# Substitutions in a nanobody against a dirigent protein

The target was a dirigent protein from Adiantum capillus-veneris.

Target sequence: MPTSLEYYVHVGFALPSLGTLIAPIDSSGSTGTFGQTQLFAFNVTEGADPTSYSLGSMRGYTVQASSTADFHGVEVEVLTYDDGSLNGTISLQGLINAGTNEIAIVGGTGDFRSARGYAIITFLNSTATVALYHHQLFFL

Starting nanobody, numbered sequentially along the chain: EVQLQASGGGLVQAGGSLRLSCAASRSAEDFIGNGWYRQAPGKQRELVASISKDGDTYYPDSVKGRFAISRDNAENTVYLQMNSLKPEDTAVYYCNTIGRNARMFWGQGTQVTVSS

Modelled complex:
């Protein structure tokens, strides 16, 4: 297992990349997004260009779970990863907010069995339809 | 804490025009764009226009050339100009603010009804 990996995640704003499964609980809107549940399946690539080598897909969900005006989502995601040399899944979870985020690597399958560590998630840019993110994974 | 209020819906005859407005109570810290979506009874909510922070726009083929999204950053307001309306455009229209990490702030919907 490597000491680190990096890749690019393409977050589309519409189905089937991203969809709101559950609307916010508070209809008054005073807490904004509390209870909102979003489901996703993002394409993951080796380079920032969307035509770069596809490493796989990142699938999961985010639940907005802050009782204040804060933006905090609980995110659970599973990356299907295949770079031609390493093959398997990587399981990640943690809190997501507006800034640069760190989430935990909590396991994996295949070449990533027993994986542990953390990921740094950095926003790069957005078009009208897709936001681009850089993920840096650091294995223990 | 970001509250969105959509307005400007109503009843209009086919071939007519409407302009929807979506005022935000403030800007989101993680703001990356805005979208207009619509949902007809029994259908899923679909994107009909979006605009990035940098002003890049997108329209699906069903509305391209008829709908135009714009944003007034000073007023935290997003607009949807809808021209050449068809009965198929009848739906509840929703606006949103799109933040980083797929965070979306939704406004209350406004009904648009296009009669033949």
């Amino acid at each position: 297992m490597p000491t680190s990996l990096e890749y690019y995640v393409h977050v589309g704003f519409a189905l089937p990349s991203l969809g709101t499964l559950i609307a916010p609980i508070d209809s008054s809107g005073s807490t904004g997004t509390f209870g909102q549940t979003q489901l996703f399946a993002f394409n993951v690539t080796e380079g920032a260009d969307p035509t770069s080598y596809s490493l796989g897909s990142m699938r999961g969900y985010t639940v907005q779970a802050s009782s204040t005006a804060d933006f905090h989502g609980v995110e659970v995601e599973v990356l299907t990863y295949d770079d031609g040399s390493l093959n398997g899944t990587i399981s990640l979870q943690g809190l997501i907010n507006a800034g640069t985020n760190e989430i935990a690597i909590v396991g994996g399958t295949g070449d990533f069995r027993s994986a542990r560590g953390y990921a740094i998630i950095t926003f790069l840019n957005s078009t009208a339809t897709v936001a681009l993110y850089h993920h840096q994974l650091f294995f223990l | 804490e970001v509250q969105l209020q959509a307005s400007g819906g109503g009843l209009v005859q086919a071939g007519g025009s409407l302009r929807l407005s979506c005022a935000a109570s403030r800007s989101a810290e993680d703001f990356i764009g805005n979208g207009w979506y619509r949902q007809a009874p029994g259908k899923q909510r679909e994107l009909v226009a979006s605009i990035s922070k940098d002003g890049d726009t997108y329209y699906p083929d069903s509305v391209k050339g008829r709908f135009a999204i714009s944003r007034d950053n000073a007023e935290n307001t997003v607009y949807l100009q809808m021209n050449s309306l068809k009965p198929e455009d009848t739906a509840v229209y929703y606006c949103n603010t799109i933040g980083r990490n797929a965070r979306m702030f939704w406004g209350q919907g406004t009904q648009v009804t296009v009669s033949s």

All structures and binding outcomes here were computed, and none was measured.

## 1. D30G/R100I/N101S

In the starting nanobody, the initial reference, D30 touched target A98 and R100 touched target F123. N101 lay against target I96 and Y133 and hydrogen-bonded to the target's N97 backbone. Relative to the reference, D30G/R100I/N101S weakened the predicted interaction. G30 made no lasting contact, I100 shifted to target F71, N97 and A98, and S101 kept only a backbone bond to target Y133. Leaving F123 may have contributed, but the substitutions were not separated.

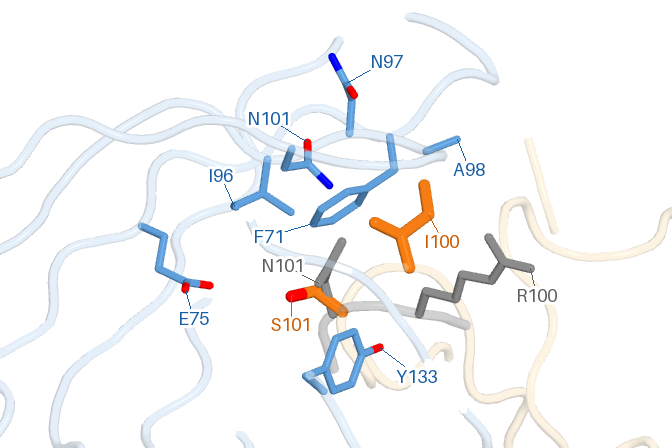
N101S and R100I (old side chains gray, new orange) beside target F71, I96, N97, A98 and Y133 (blue). These views use one predicted model apiece and draw its polar contacts as dashes; a bond that most other predictions lack is treated as absent in the text.

## 2. Y58I

Y58, in CDR2, rested on target T129. As a result of Y58I, predicted affinity fell sharply. The mutant could not be placed reliably on the target, so its contacts offered no explanation. A flat ring may suit this site better than a branched aliphatic chain.

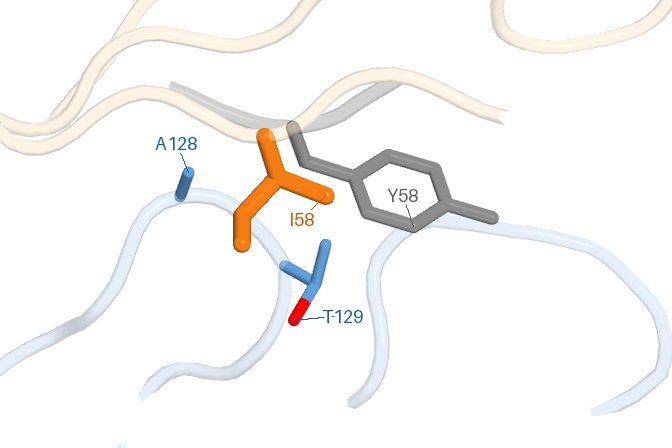
Y58I beside target A128 and T129.

## 3. T57L

T57, also in CDR2, only grazed target A128. Swapping in leucine gave a stronger predicted binder, which became the reference. L57 was just as peripheral, but binder D56 gained packing against target T127, and binder R103 against target I96. The benefit was probably indirect, perhaps a small change in how the loops sat.

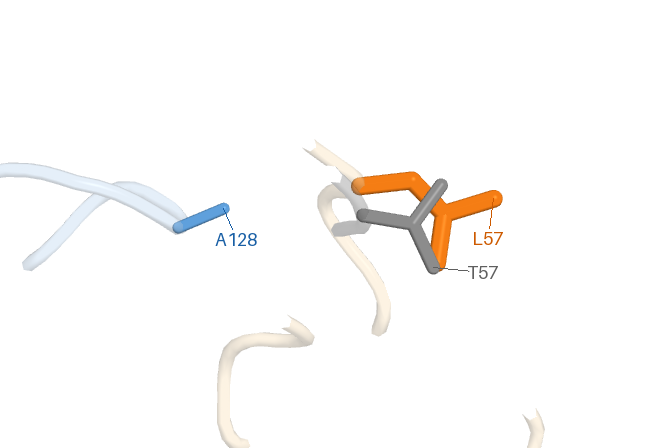
T57L beside target A128.

## 4. L57G/N101M/M104T

L57 brushed target A128. In CDR3, N101 bonded to the backbone of target N97 and T100, and M104 covered target F13 and L18. L57G/N101M/M104T left the nanobody a much weaker predicted binder. M101 reached target I96, I121 and Y133, while T104 exchanged hydrophobic packing for bonds to target Q36 and Q38. Binder Y37 also lost its bond to the target's F13 backbone. A looser hold around F13 and the flexibility of glycine were both plausible causes.

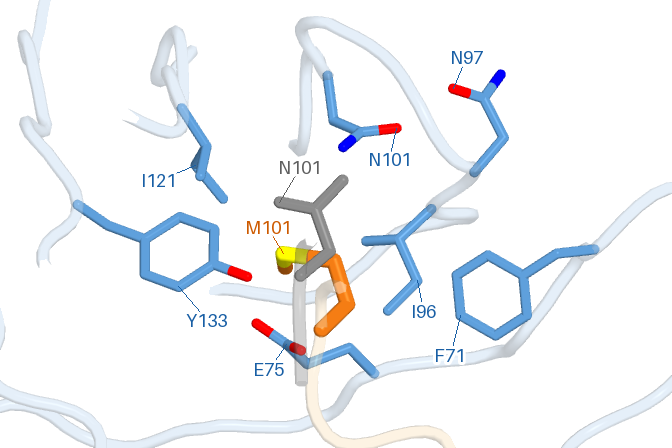
N101M beside target I96, N97, I121 and Y133.

## 5. Y58H/I98V/R103Y

Y58 touched target T129, I98 touched target F13, and R103 spanned target F71, I96, N97 and A98. Compared with the reference, Y58H/I98V/R103Y made the modelled interaction neither stronger nor weaker, and it was not kept. H58 and V98 preserved the old contacts. Y103 lay across target Q36, Q38, T62, Q64 and F71 and bonded to Q36. These gains may have been offset by lost contacts around target I96 to A98.

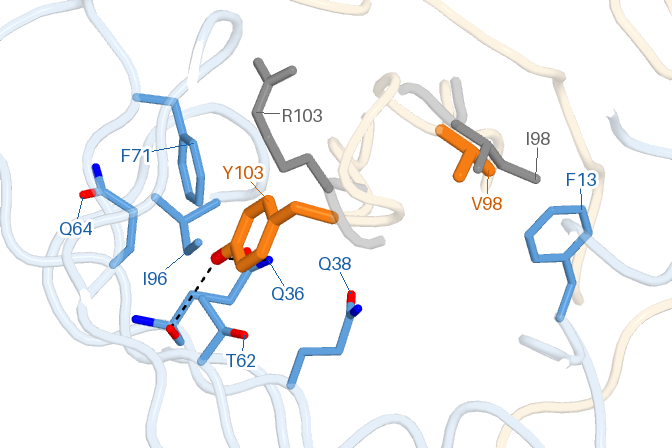
R103Y and I98V beside target F13, Q36, Q38, T62, Q64 and F71.

## 6. I51R/D56N/R103N

I51 scarcely reached target A128, whereas D56 sat against target T127 and A128 and bonded to the latter's backbone. R103 covered target F71 and I96 to A98. With I51R/D56N/R103N, computed affinity decreased. R51 remained marginal, N56 kept the bond but lost its packing on A128, and N103 retained only F71. Reduced coverage by both loops was a likely explanation.

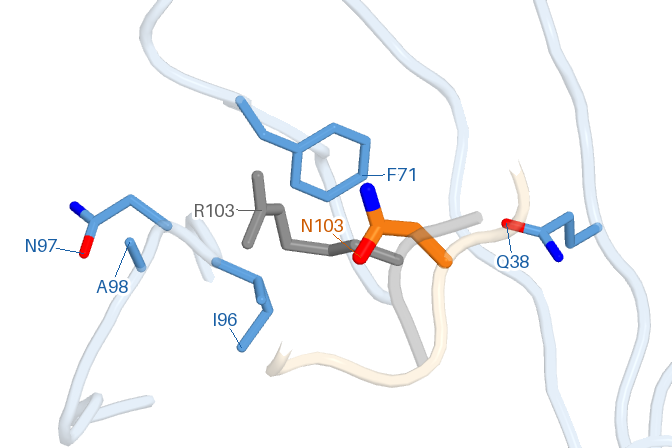
R103N beside target F71, I96, N97 and A98.

## 7. Y58S/N101D/A102Y

Y58 rested on target T129, N101 engaged target I96, N97, T100 and Y133, and the A102 backbone bonded to target Q38. Introducing Y58S/N101D/A102Y produced a weaker predicted binder. Y102 reached target V11, L18, F42, T62 and Y133, but S58 hardly met T129, D101 lost the asparagine's hydrogen bonds, and binder R103 withdrew from target I96 to A98. The new aromatic packing apparently failed to repay these losses, or itself displaced the loop.

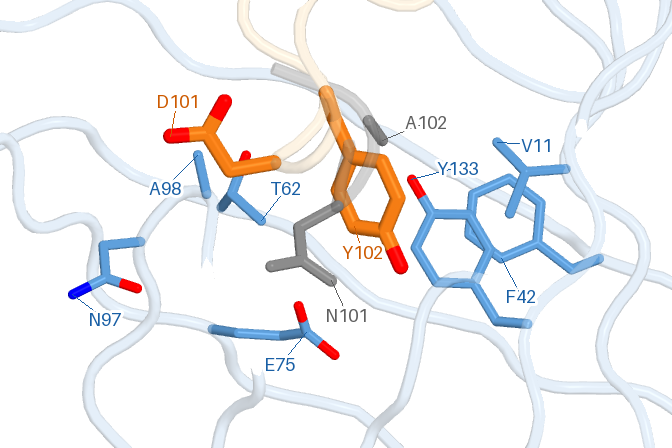
A102Y and N101D beside target V11, F42, T62, N97, A98 and Y133.

## 8. D56F/R103K/F105Q

D56 held target T127 and A128, R103 covered target F71 and I96 to A98, and F105 touched target T31. D56F/R103K/F105Q left a far weaker binder in the prediction. F56 and Q105 made only glancing contacts, while K103 kept F71 and bonded to target Q64. A phenyl ring cannot replace aspartate's hydrogen bond to the A128 backbone, which probably accounted for part of the decline.

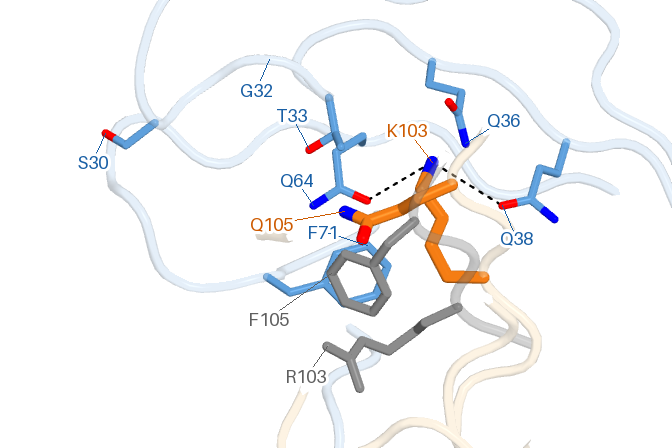
R103K and F105Q beside target T33, Q64 and F71.

## 9. S50R/S52Y/D56G

In CDR2, S50 and D56 bonded to the backbone of target A128, and S52 touched target T127. Relative to the reference, S50R/S52Y/D56G greatly weakened the predicted interaction. No dependable bound arrangement emerged. Bulky replacements for the serines may have crowded the target loop, while glycine removed a hydrogen-bonding side chain.

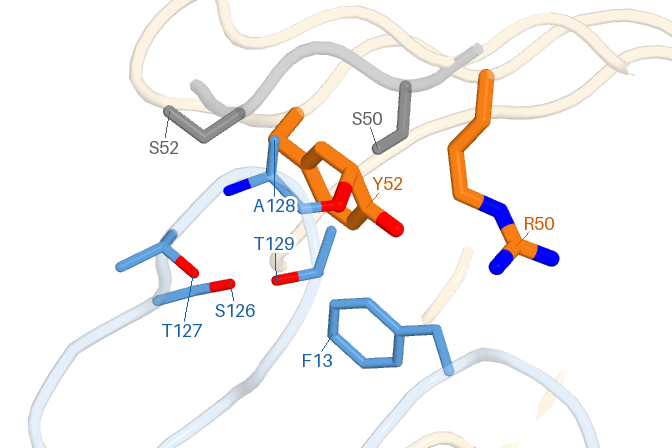
S52Y and S50R beside target F13 and S126 to T129.

## 10. S50T/L57F/R100M

S50 bonded to the backbone of target A128, L57 skirted that residue, and R100 lay on target F123. As a result of S50T/L57F/R100M, expected affinity decreased. Each new residue largely preserved its predecessor's role, but the unchanged binder D56 lost its packing and bond at target T127 and A128. The larger residues at 50 and 57 may have nudged CDR2 out of position. New bonds from binder Q3 and W106 to target G29 and Q36 evidently did not compensate.

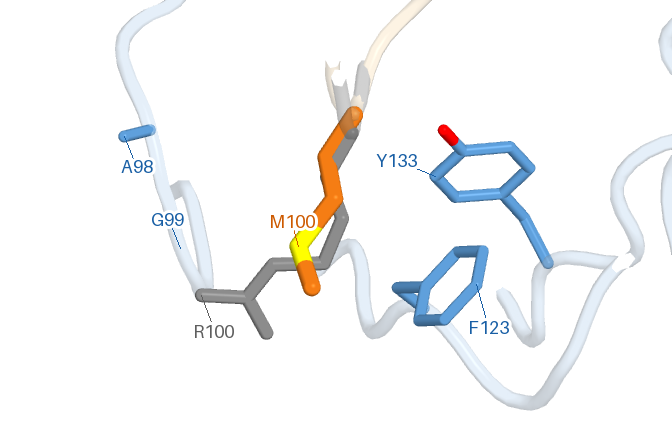
R100M beside target A98, F123 and Y133.

## 11. S50R/D56T/I98V

S50 and D56 both engaged the backbone of target A128, and I98 touched target F13. Swapping in S50R/D56T/I98V gave a much weaker predicted binder. R50 kept its bond and reached F13, where V98 also remained, but T56 lost the A128 bond and contact with target T127. Binder L47 left target A14. Since I98V had appeared in a neutral mutant, the CDR2 substitutions were the likelier cause.

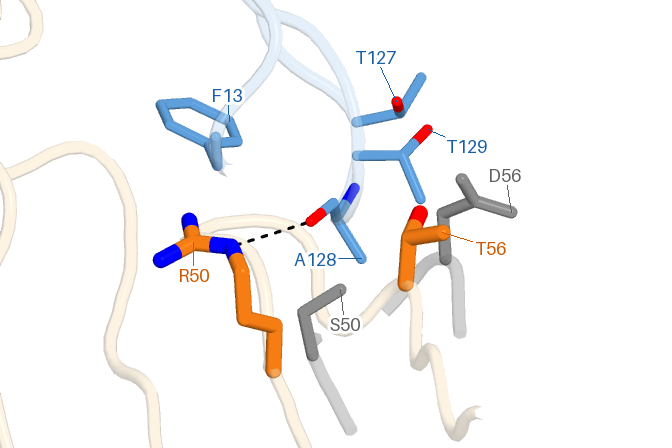
S50R and D56T beside target F13, T127, A128 and T129.

## 12. R100E/R103W/M104Q

In CDR3, R100 touched target F123, R103 covered target F71 and I96 to A98, and M104 lay on target F13 and L18. R100E/R103W/M104Q left the nanobody a stronger predicted binder, and this mutant became the reference.

E100 kept F123 and bonded through its backbone to target Y133. W103 spread over target Q36, Q38, T62, Q64 and F71 and bonded to target T33, as did binder E1. Q104 retained L18, bonded to the F13 backbone, and used its own backbone to engage Q36 and Q38. An indole and an amide each combine packing with hydrogen bonding, which probably suited this partly polar surface, although no substitution could be credited alone.

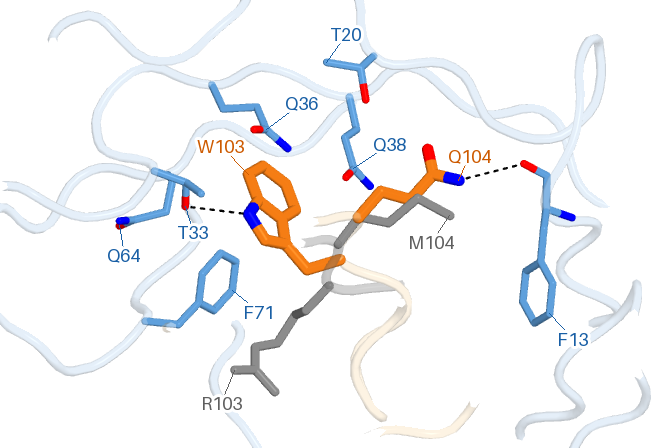
R103W and M104Q beside target F13, T33, Q36, Q38, Q64 and F71.

## 13. I51V/Y58P/A102L

I51 grazed target A128, Y58 rested on target T129, and the A102 backbone bonded to target Q38 and Y133. Against the new reference, I51V/Y58P/A102L made the computed interaction far weaker. The complex was too uncertain for contacts to be assigned. Proline removed the aromatic ring and may have distorted the backbone, though leucine could also have crowded CDR3.

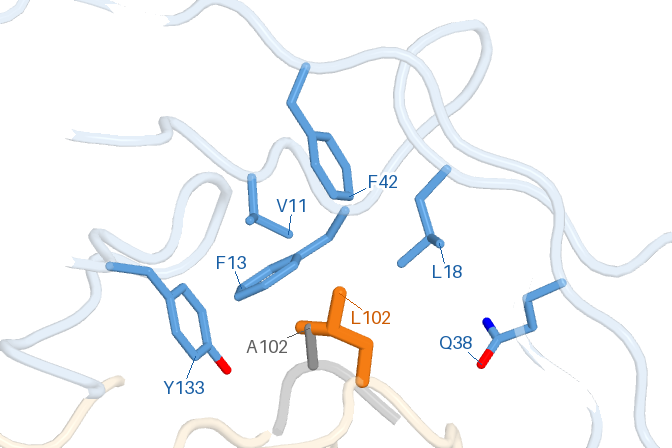
A102L beside target V11, L18, Q38, F42 and Y133.

## 14. N101S

In this reference, N101 touched only target F71. With N101S, predicted affinity held, and the reference stood. S101 merely brushed target F71, I96, N97 and Y133. The asparagine had already lost its bonds to the target backbone in mutant 12, so shortening it probably cost little.

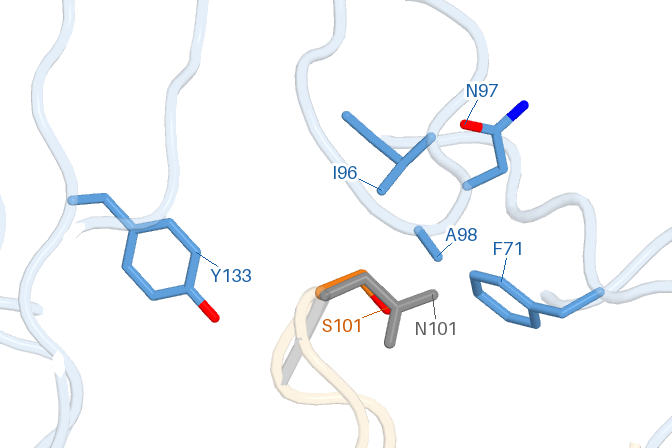
N101S beside target F71, I96, N97 and Y133.

## 15. G33F/K53R/N101S

G33 in CDR1 and K53 in CDR2 had no persistent target contact, while N101 touched target F71. Introducing G33F/K53R/N101S gave an about equally good predicted binder, which was not adopted. F33 met target F13 and A128, whereas R53 and S101 stayed peripheral. Binder I32 and Q104 gained bonds to target S126 and T20, respectively, but binder E1 released target T33, perhaps cancelling the gain.

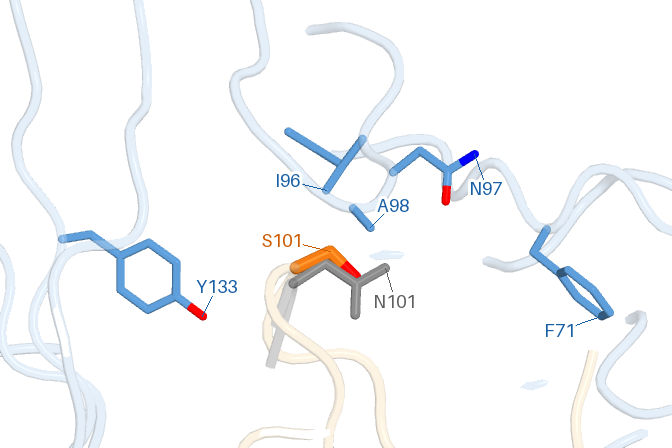
N101S beside target F71, I96, N97, A98 and Y133.

## 16. G33F

G33, which had no stable partner on the target, was here replaced alone. G33F left the nanobody a comparable predicted binder and was not retained. F33 again met target F13 and A128, while binder Q104 exchanged its bond to the F13 backbone for bonds to target T20. The ring seemed to rearrange contacts without a net benefit.

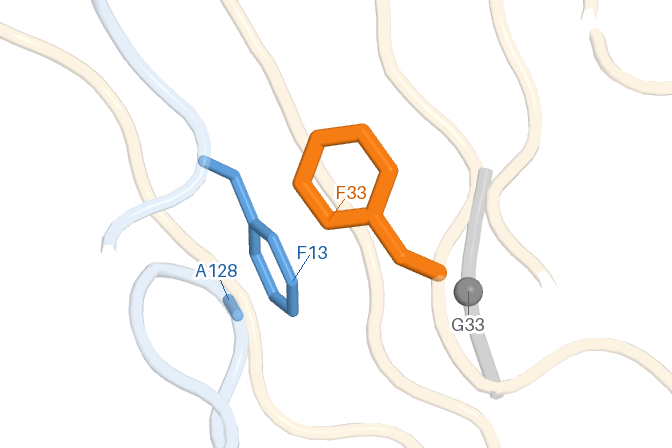
G33F beside target F13 and A128.

## The resulting design and the target's preferences

The best design was mutant 12, carrying T57L/R100E/R103W/M104Q. Its interface was modelled with confidence, and it was predicted to bind more strongly than the starting nanobody.

Final sequence: EVQLQASGGGLVQAGGSLRLSCAASRSAEDFIGNGWYRQAPGKQRELVASISKDGDLYYPDSVKGRFAISRDNAENTVYLQMNSLKPEDTAVYYCNTIGENAWQFWGQGTQVTVSS

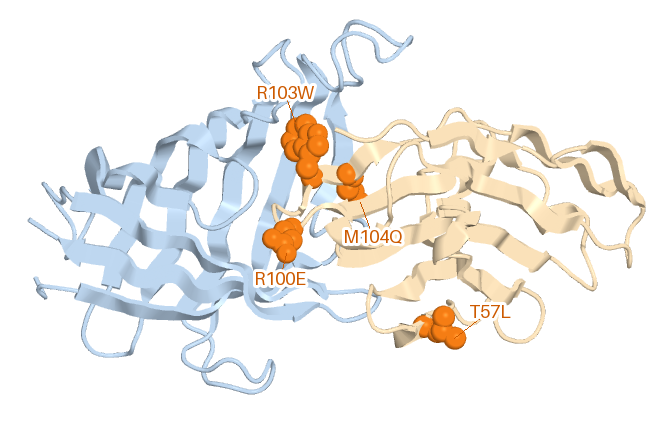
The final complex, with the target pale blue, the binder pale orange and the side chains of T57L/R100E/R103W/M104Q as orange spheres.

At target T127 to T129, the predictions favored small polar residues in CDR2: S50 and D56 to bond to the A128 backbone, and S52 to fit against T127. They also favored an aromatic ring at binder position 58 and leucine over threonine at 57. Target F13 was held by the aliphatic binder residues I32 and I98 and by a hydrogen bond from Y37.

In CDR3, the favored combination was a side chain at 100 long enough to reach target F123, with no need for positive charge, a broad hydrogen-bonding aromatic at 103, and glutamine at 104. Alanine at 102 completed a stretch of backbone bonded to target Q36, Q38 and Y133. In that setting, binder positions 33 and 101 tolerated the substitutions tried.

The predictions argued against losing the aromatic ring at binder position 58. On the evidence of combined substitutions only, they also argued against replacing D56, enlarging S50 or A102, or placing asparagine or lysine at 103.